The target is a PIN domain-containing protein.

Target sequence: MRFLLDTHIFLFFINGDNSISKKIIEIINNPVTEKYISIVSIWEITIKTNIGKLKLKDDINSIYELLDKYRVKILQPSKDDFTTYSTLPLIHKDPFDRLIIAQALANDLTLITDDQYIKSYPNLKLF

Starting binder sequence: MSEEERQQIEDARSFMYKMMGLAMEALKDLGFGNKHAAAQFKDFFDYMQDEIDELEDALEENN

In silico complex, binder last:
Amino acid sequence: MRFLLDTHIFLFFINGDNSISKKIIEIINNPVTEKYISIVSIWEITIKTNIGKLKLKDDINSIYELLDKYRVKILQPSKDDFTTYSTLPLIHKDPFDRLIIAQALANDLTLITDDQYIKSYPNLKLF
Amino acid sequence: MSEEERQQIEDARSFMYKMMGLAMEALKDLGFGNKHAAAQFKDFFDYMQDEIDELEDALEENN
């Protein structure tokens, strides 16, 4: 099973937020589990941190150290991801979240999320 | 702002233009007459432009 972490889940994990379930923590901590985060999530975090809209427990450079430590691979966007994106129903209003959904579908990844609007998308593999 | 912080903001802006380029390539393949796809891509382009504007404001405020 190959996982894609949404932005919210990743932020909770790196900030040590107790809102994340123990099962999700176990998946992320397991070094043999194939785990991805979208580069879109990384840039969203970077942008918001640099303009003061998001507060990290550590500095922004620690994100890449954490990705390496937990063996989380960065998923780059492709034209095929945008082709899939163009087919999505407008259930979720945030285009970044719709692109992450598109990446999960196009790459056959199981999405880890706590967002109820994302969970309502058809054909999406969910944890 | 530091030189590192400025470079990170400039890199984010470049990434957003790259993303818009990929979206435009997909739109061209689907055809500009596909109204559902066009609405999805317009929503994406508008969102990316708002993010770019915010980054440009941050660059000016710290220079």

Every structure and outcome here is a computer prediction, with nothing measured in a lab.

## Candidate 1

In which direction, if any, does F15I+D43P move predicted binding? Downward, so the starting design stays. The binder's Phe15 originally rests against target Ile39 and Trp43, and its Asp43 forms a salt bridge with target Arg98. The variant cannot be placed reliably on the target. Proline may disrupt the binder's second helix, but neither substitution is tested alone.

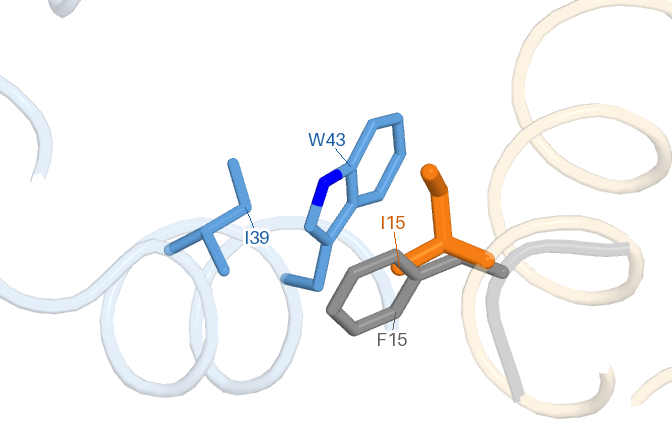
F15I beside target Ile39 and Trp43, with the old side chain gray, the new one orange and target residues blue. Dashes in these pictures mark polar contacts in a single prediction; the text counts only contacts that most of the models share.

## Candidate 2

What is the predicted effect of A37Q+F41H on binding? Negative. Beforehand, binder Ala37 grazes target Ser86, while binder Phe41 lies against target Phe82 and Ser86. No dependable binding position emerges afterward. Glutamine may crowd the interface, or histidine may be too polar for this patch.

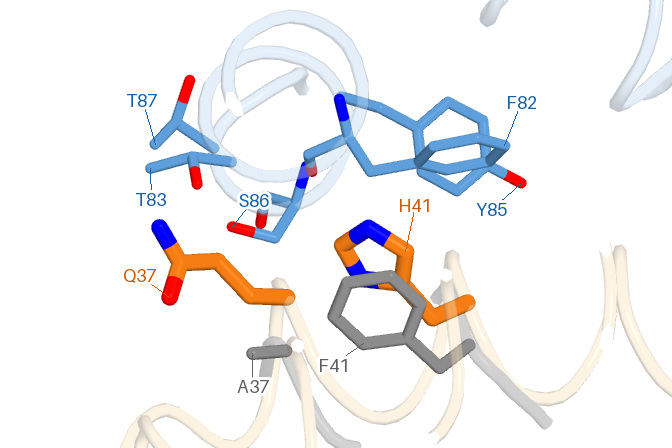
A37Q+F41H laid onto the earlier design's pose, near target Phe82 and Ser86.

## Candidate 3

Is the M48E variant predicted to bind more tightly than the best design so far? No, modelled binding is weaker. Binder Met48, in the second helix, contacts target Phe96, and with glutamate the binder's placement becomes uncertain. Burying a charge beside an aromatic ring is probably costly.

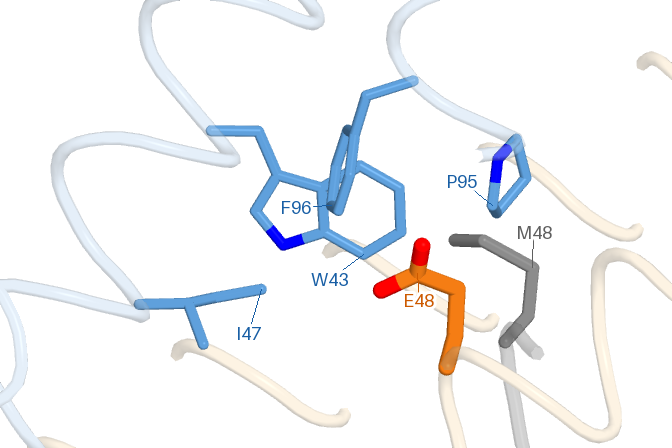
M48E with target Trp43, Ile47, Pro95 and Phe96.

## Candidate 4

Does D11R+A23M compromise predicted recognition of the target? Yes, it does. In the binder's first helix, Asp11 originally meets target Trp43 and Ala23 meets target Phe82. Both replacements are longer and might not fit, but the variant gives no trustworthy complex in which to check.

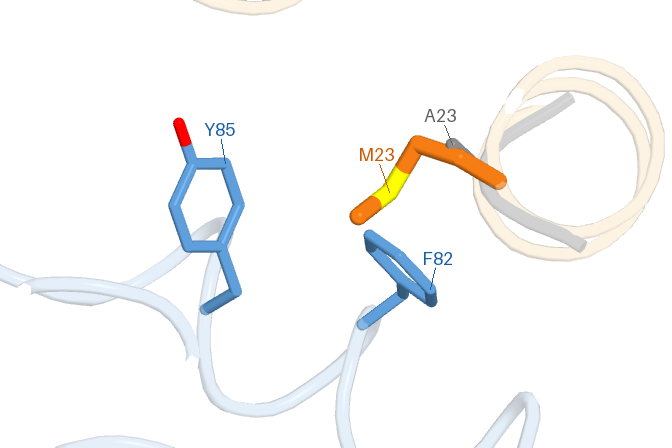
A23M laid onto the earlier design's pose, near target Phe82 and Tyr85.

## Candidate 5

Up, down or flat: where does E5Q+A58F take predicted binding? Far up, and both substitutions carry forward. Binder Glu5 and Ala58 hardly reach target Asn50 and Ile51, respectively, whereas Gln5 and Phe58 settle against them. Neutral glutamine may suit the asparagine, and phenylalanine can cover the nonpolar isoleucine, but their shares of the gain are unknown.

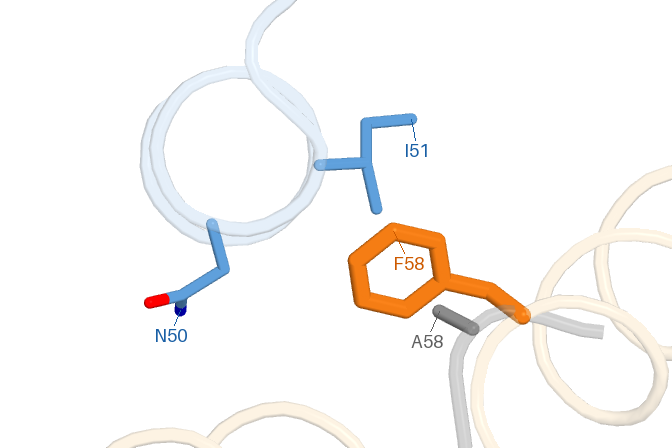
A58F beside target Asn50 and Ile51.

## Candidate 6

True or false: with Q8R+D29N, predicted binding falls below that of the best design so far? True, by a wide margin. Binder Arg8 keeps glutamine's hydrogen bond to target Asn50 and adds packing there and on target Thr46 and Ile60. Binder Asn29, however, loses aspartate's salt bridge to target Lys79. Either the missing charge pair or arginine's bulk and charge could be responsible.

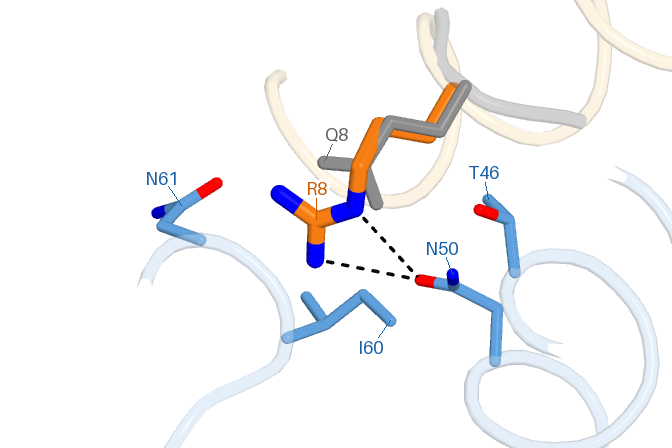
Q8R among target Thr46, Asn50, Ile60 and Asn61.

## Candidate 7

Which way, if either, does predicted binding shift with I9L+M16A? Upward, and both substitutions are kept. Binder Leu9 retains isoleucine's contact with target Asn50 and also reaches target Ile51. Binder Met16 only skims target Ile47 and Phe96, whereas Ala16 sits against target Trp43. That tryptophan trades packing with binder Asp11 and Ala12 for a hydrogen bond to Ala12's backbone. Together, the changes may seat the first helix better.

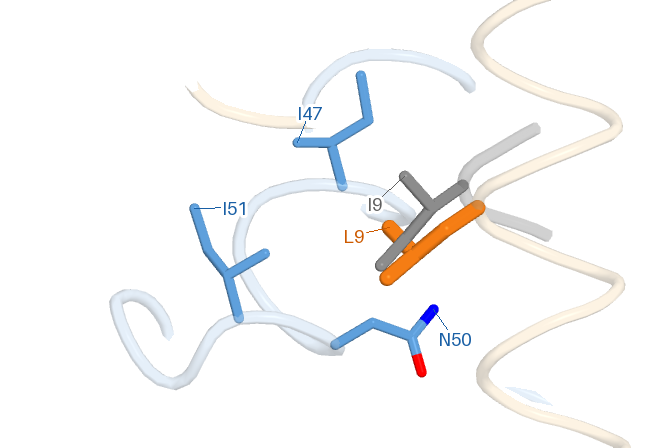
I9L beside target Ile47, Asn50 and Ile51.

## Candidate 8

What verdict describes the computed effect of Y47W on binding? Negative. Binder Trp47 keeps tyrosine's contacts with target Pro95 and Phe96 and extends to target Asp94, but binder Leu55 loses contact with target Ile47. The larger ring may nudge the second helix out of place.

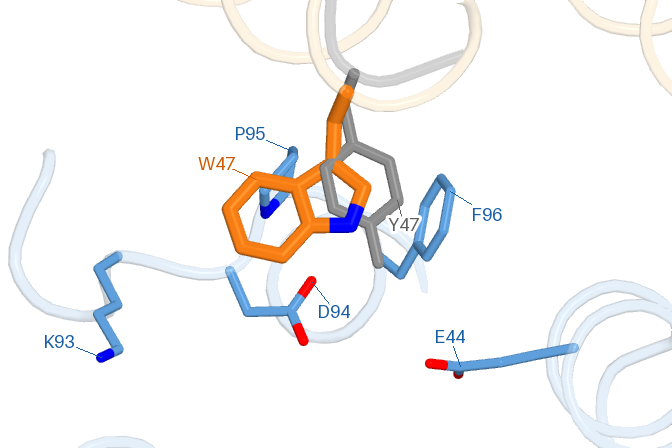
Y47W near target Asp94, Pro95 and Phe96.

## Candidate 9

Is the L30I variant expected to bind more tightly than the best design so far? Yes, predicted binding is tighter, and Ile30 carries forward. Binder Leu30 presses on target Thr83, while isoleucine only brushes Thr83 and Ser86. Farther away, binder Glu54 gains packing against target Lys53. The local contacts do not explain the improvement.

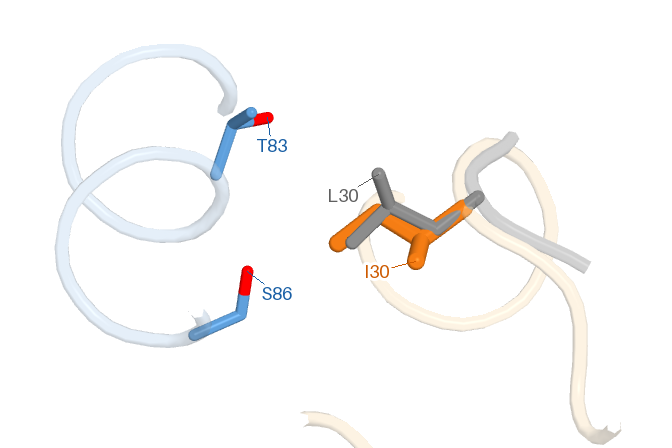
L30I beside target Thr83 and Ser86.

## Candidate 10

Is F44W predicted to compromise recognition of the target? Yes, modelled recognition suffers. Binder Phe44 nestles among target Phe82, Tyr85, Phe96 and Leu99. Tryptophan keeps these neighbours and adds target Pro95, so the contacts offer no clear cause. It may be too bulky for this hydrophobic pocket.

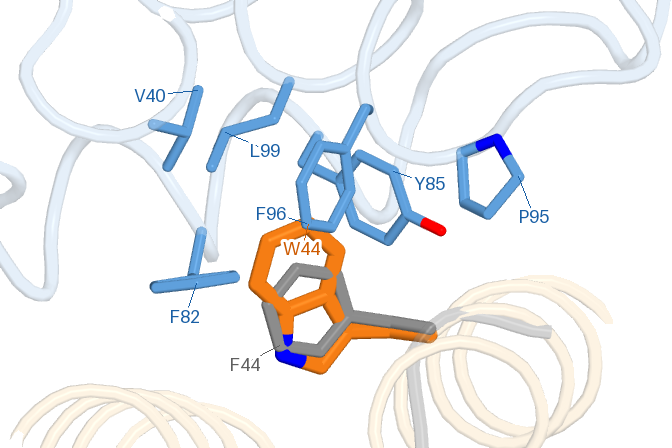
F44W among target Phe82, Tyr85, Pro95, Phe96 and Leu99.

## Candidate 11

With I30M+F58S, is predicted binding up, down or flat? Flat, so neither substitution is kept. Binder Met30, like isoleucine, lightly touches target Thr83 and Ser86, and binder Ser58 still meets target Ile51. Hydrogen bonds to target Asn61 disappear, while packing on target Val40 and Trp43 grows. A ring at binder position 58 seems dispensable in this pairing.

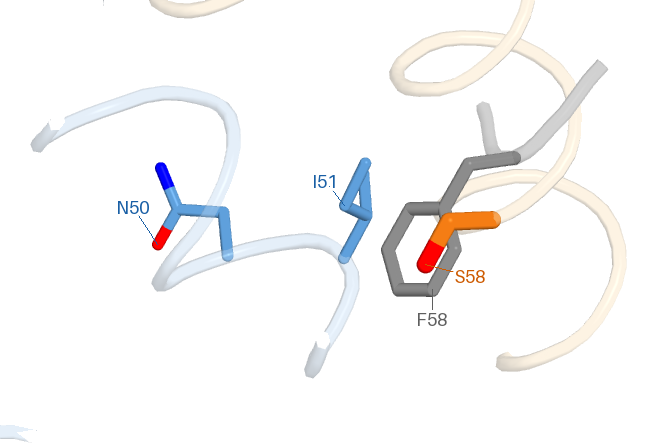
F58S beside target Asn50 and Ile51.

## Candidate 12

True or false: the F41Y variant is predicted to bind less well than the best design so far? True, and the drop is large. Binder Tyr41 preserves phenylalanine's packing against target Phe82 and Ser86 and adds a hydrogen bond to Phe82's backbone. Accommodating the hydroxyl and stripping away its water may cost more than that bond returns.

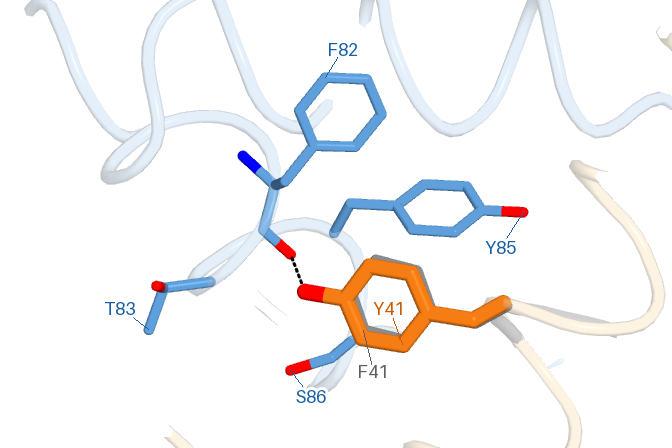
F41Y with target Phe82, Thr83, Tyr85 and Ser86.

## Candidate 13

In which direction, if any, does D43S+F44L shift computed binding? In neither, and the pair is set aside. Binder Ser43 replaces the salt bridge to target Arg98 with a hydrogen bond. Binder Leu44 stays against target Phe82, Tyr85 and Phe96, exchanging Leu99 for Pro95. Each replacement seems to preserve enough of the original polar or hydrophobic role.

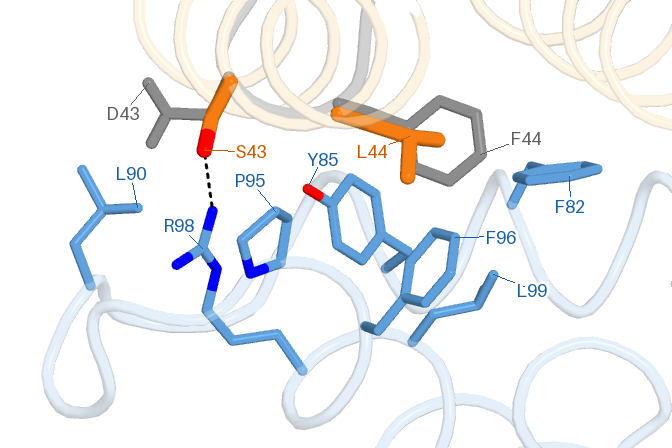
D43S+F44L near target Phe82, Tyr85, Phe96 and Arg98.

## Candidate 14

What effect is A23M+I30Q predicted to have on binding? Negative, and strongly so. Binder position 23 still contacts target Phe82, and position 30 still grazes target Thr83 and Ser86. Elsewhere, the binder's Leu9, Met19 and Leu22 lose target Ile51, Val40 and Lys79, respectively. Methionine may displace the first helix, consistent with candidate 4, though neither candidate isolates it.

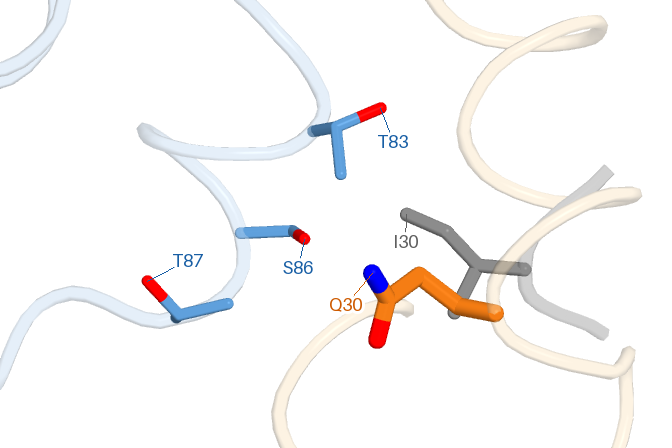
I30Q beside target Thr83, Ser86 and Thr87.

## Candidate 15

Does H36Y+D43L give tighter predicted binding than the best design so far? No, it is essentially unchanged, and the pair is not adopted. Binder Tyr36 reproduces histidine's contact with target Thr87 and its hydrogen bond to the backbone of target Leu88. Binder Leu43 gives up the salt bridge to target Arg98, suggesting that this charge pair is not essential.

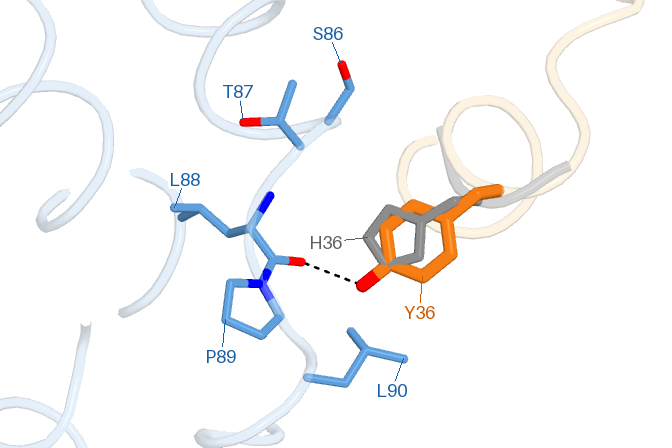
H36Y near target Thr87, Leu88 and Leu90.

## Candidate 16

Does F15Y+H36S compromise modelled recognition of the target? No, it is about the same, and the best design so far stands. Binder Tyr15 stays against target Ile39 and Trp43 and adds a hydrogen bond to target Gln76. Binder Ser36 loses histidine's hold on target Thr87 and Leu88. The gain and loss may cancel, or both may be minor.

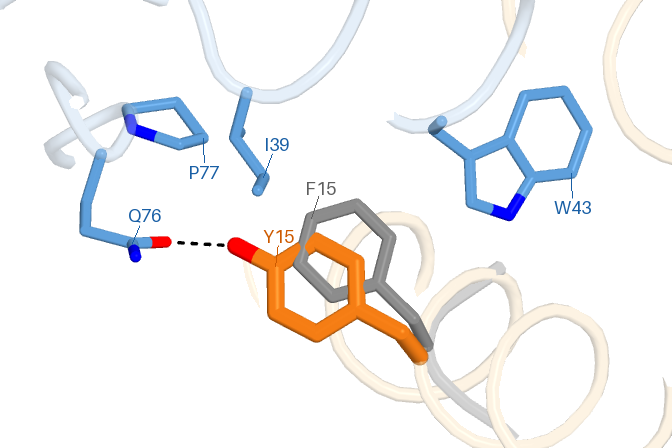
F15Y with target Ile39, Trp43 and Gln76.

## Candidate 17

Up, down or flat: how does predicted binding respond to Q8L+Y47H? Flat, so nothing carries forward. Binder Leu8 swaps glutamine's hydrogen bonds to target Asn50 and Asn61 for packing against target Thr46. Binder His47 lies against target Pro95 and Phe96 as tyrosine does, suggesting that a smaller ring can serve.

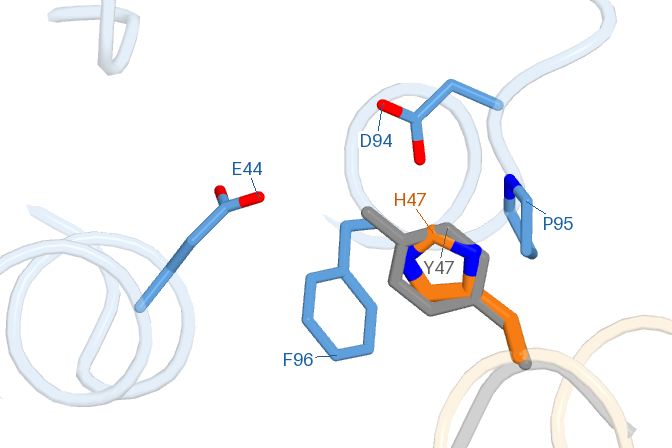
Y47H near target Pro95 and Phe96.

## Candidate 18

What is the expected effect of E4S+D43E on binding? Neutral, and neither substitution is retained. Binder Ser4 loses glutamate's hydrogen bond to target Asn61, which appears to matter little. Binder Glu43 keeps aspartate's charge and its salt bridge to target Arg98, while also reaching target Pro95.

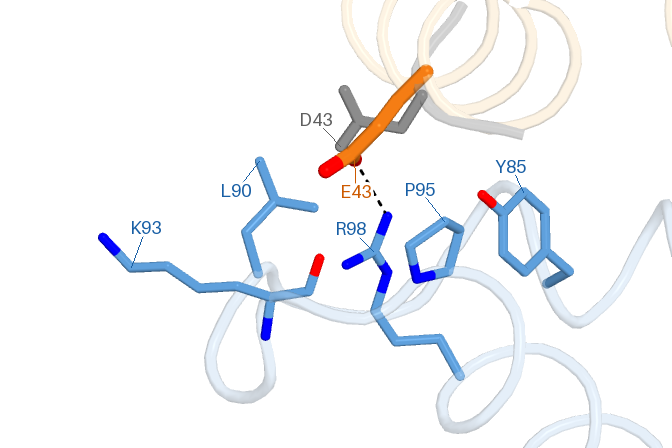
D43E near target Pro95 and Arg98.

## Candidate 19

Is the H36Y+M48L variant predicted to bind more tightly than the best design so far? No, computed binding is about level, and the pair is not kept. Binder Tyr36 again maintains histidine's contacts with target Thr87 and Leu88. Binder Leu48, like methionine, lies against target Trp43 and Phe96. Set beside M48E, this suggests that the site favors a nonpolar side chain.

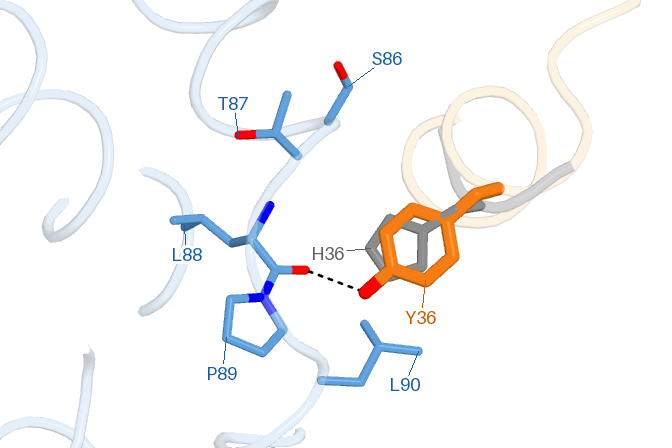
H36Y beside target Thr87, Leu88 and Pro89.

## The best design

The overall best design carries E5Q+I9L+M16A+L30I+A58F. It is predicted to bind far better than the starting design, and its interface is modelled with confidence.

Final binder sequence: MSEEQRQQLEDARSFAYKMMGLAMEALKDIGFGNKHAAAQFKDFFDYMQDEIDELEDFLEENN

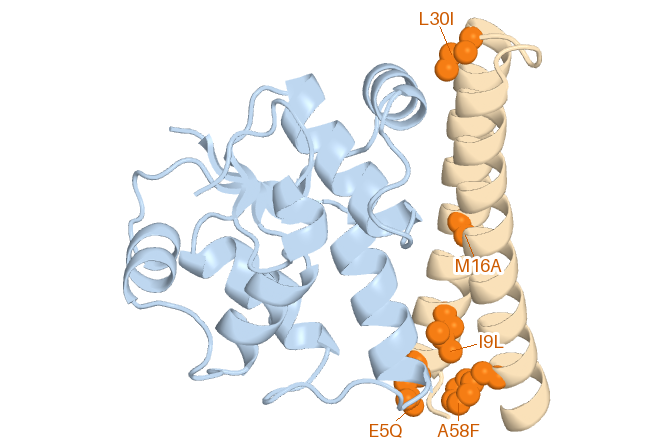
The whole final complex, with the target pale blue, the binder pale orange and side chains that differ from the start as orange spheres.

## What this target wants

The predictions favor a hydrophobic face of moderate bulk on the binder's second helix. Position 41 does best as phenylalanine against target Phe82 and Ser86. Position 44 takes phenylalanine among target Phe82, Tyr85 and Phe96, and position 48 takes methionine against target Trp43 and Phe96, with leucine tolerated at either in paired substitutions. Position 47 suits tyrosine, or apparently histidine, against target Pro95 and Phe96.

On the binder's first helix, they favor Leu9 near target Ile51 together with a small Ala16 against target Trp43, as well as Ile30 and probably a small Ala23 against target Phe82. Binder Gln5 and Phe58 help as a pair at target Asn50 and Ile51, although the ring may be unnecessary. The salt bridge from binder Asp29 to target Lys79 may be worth preserving, while binder positions 4, 36 and 43 accept varied side chains.

The predictions argue against tyrosine at binder position 41, tryptophan at 44 or 47, and glutamate at 48. Less certainly, they disfavor methionine at 23 and proline at 43. At the aromatic core, a side chain that fits appears to matter more than one that adds contacts.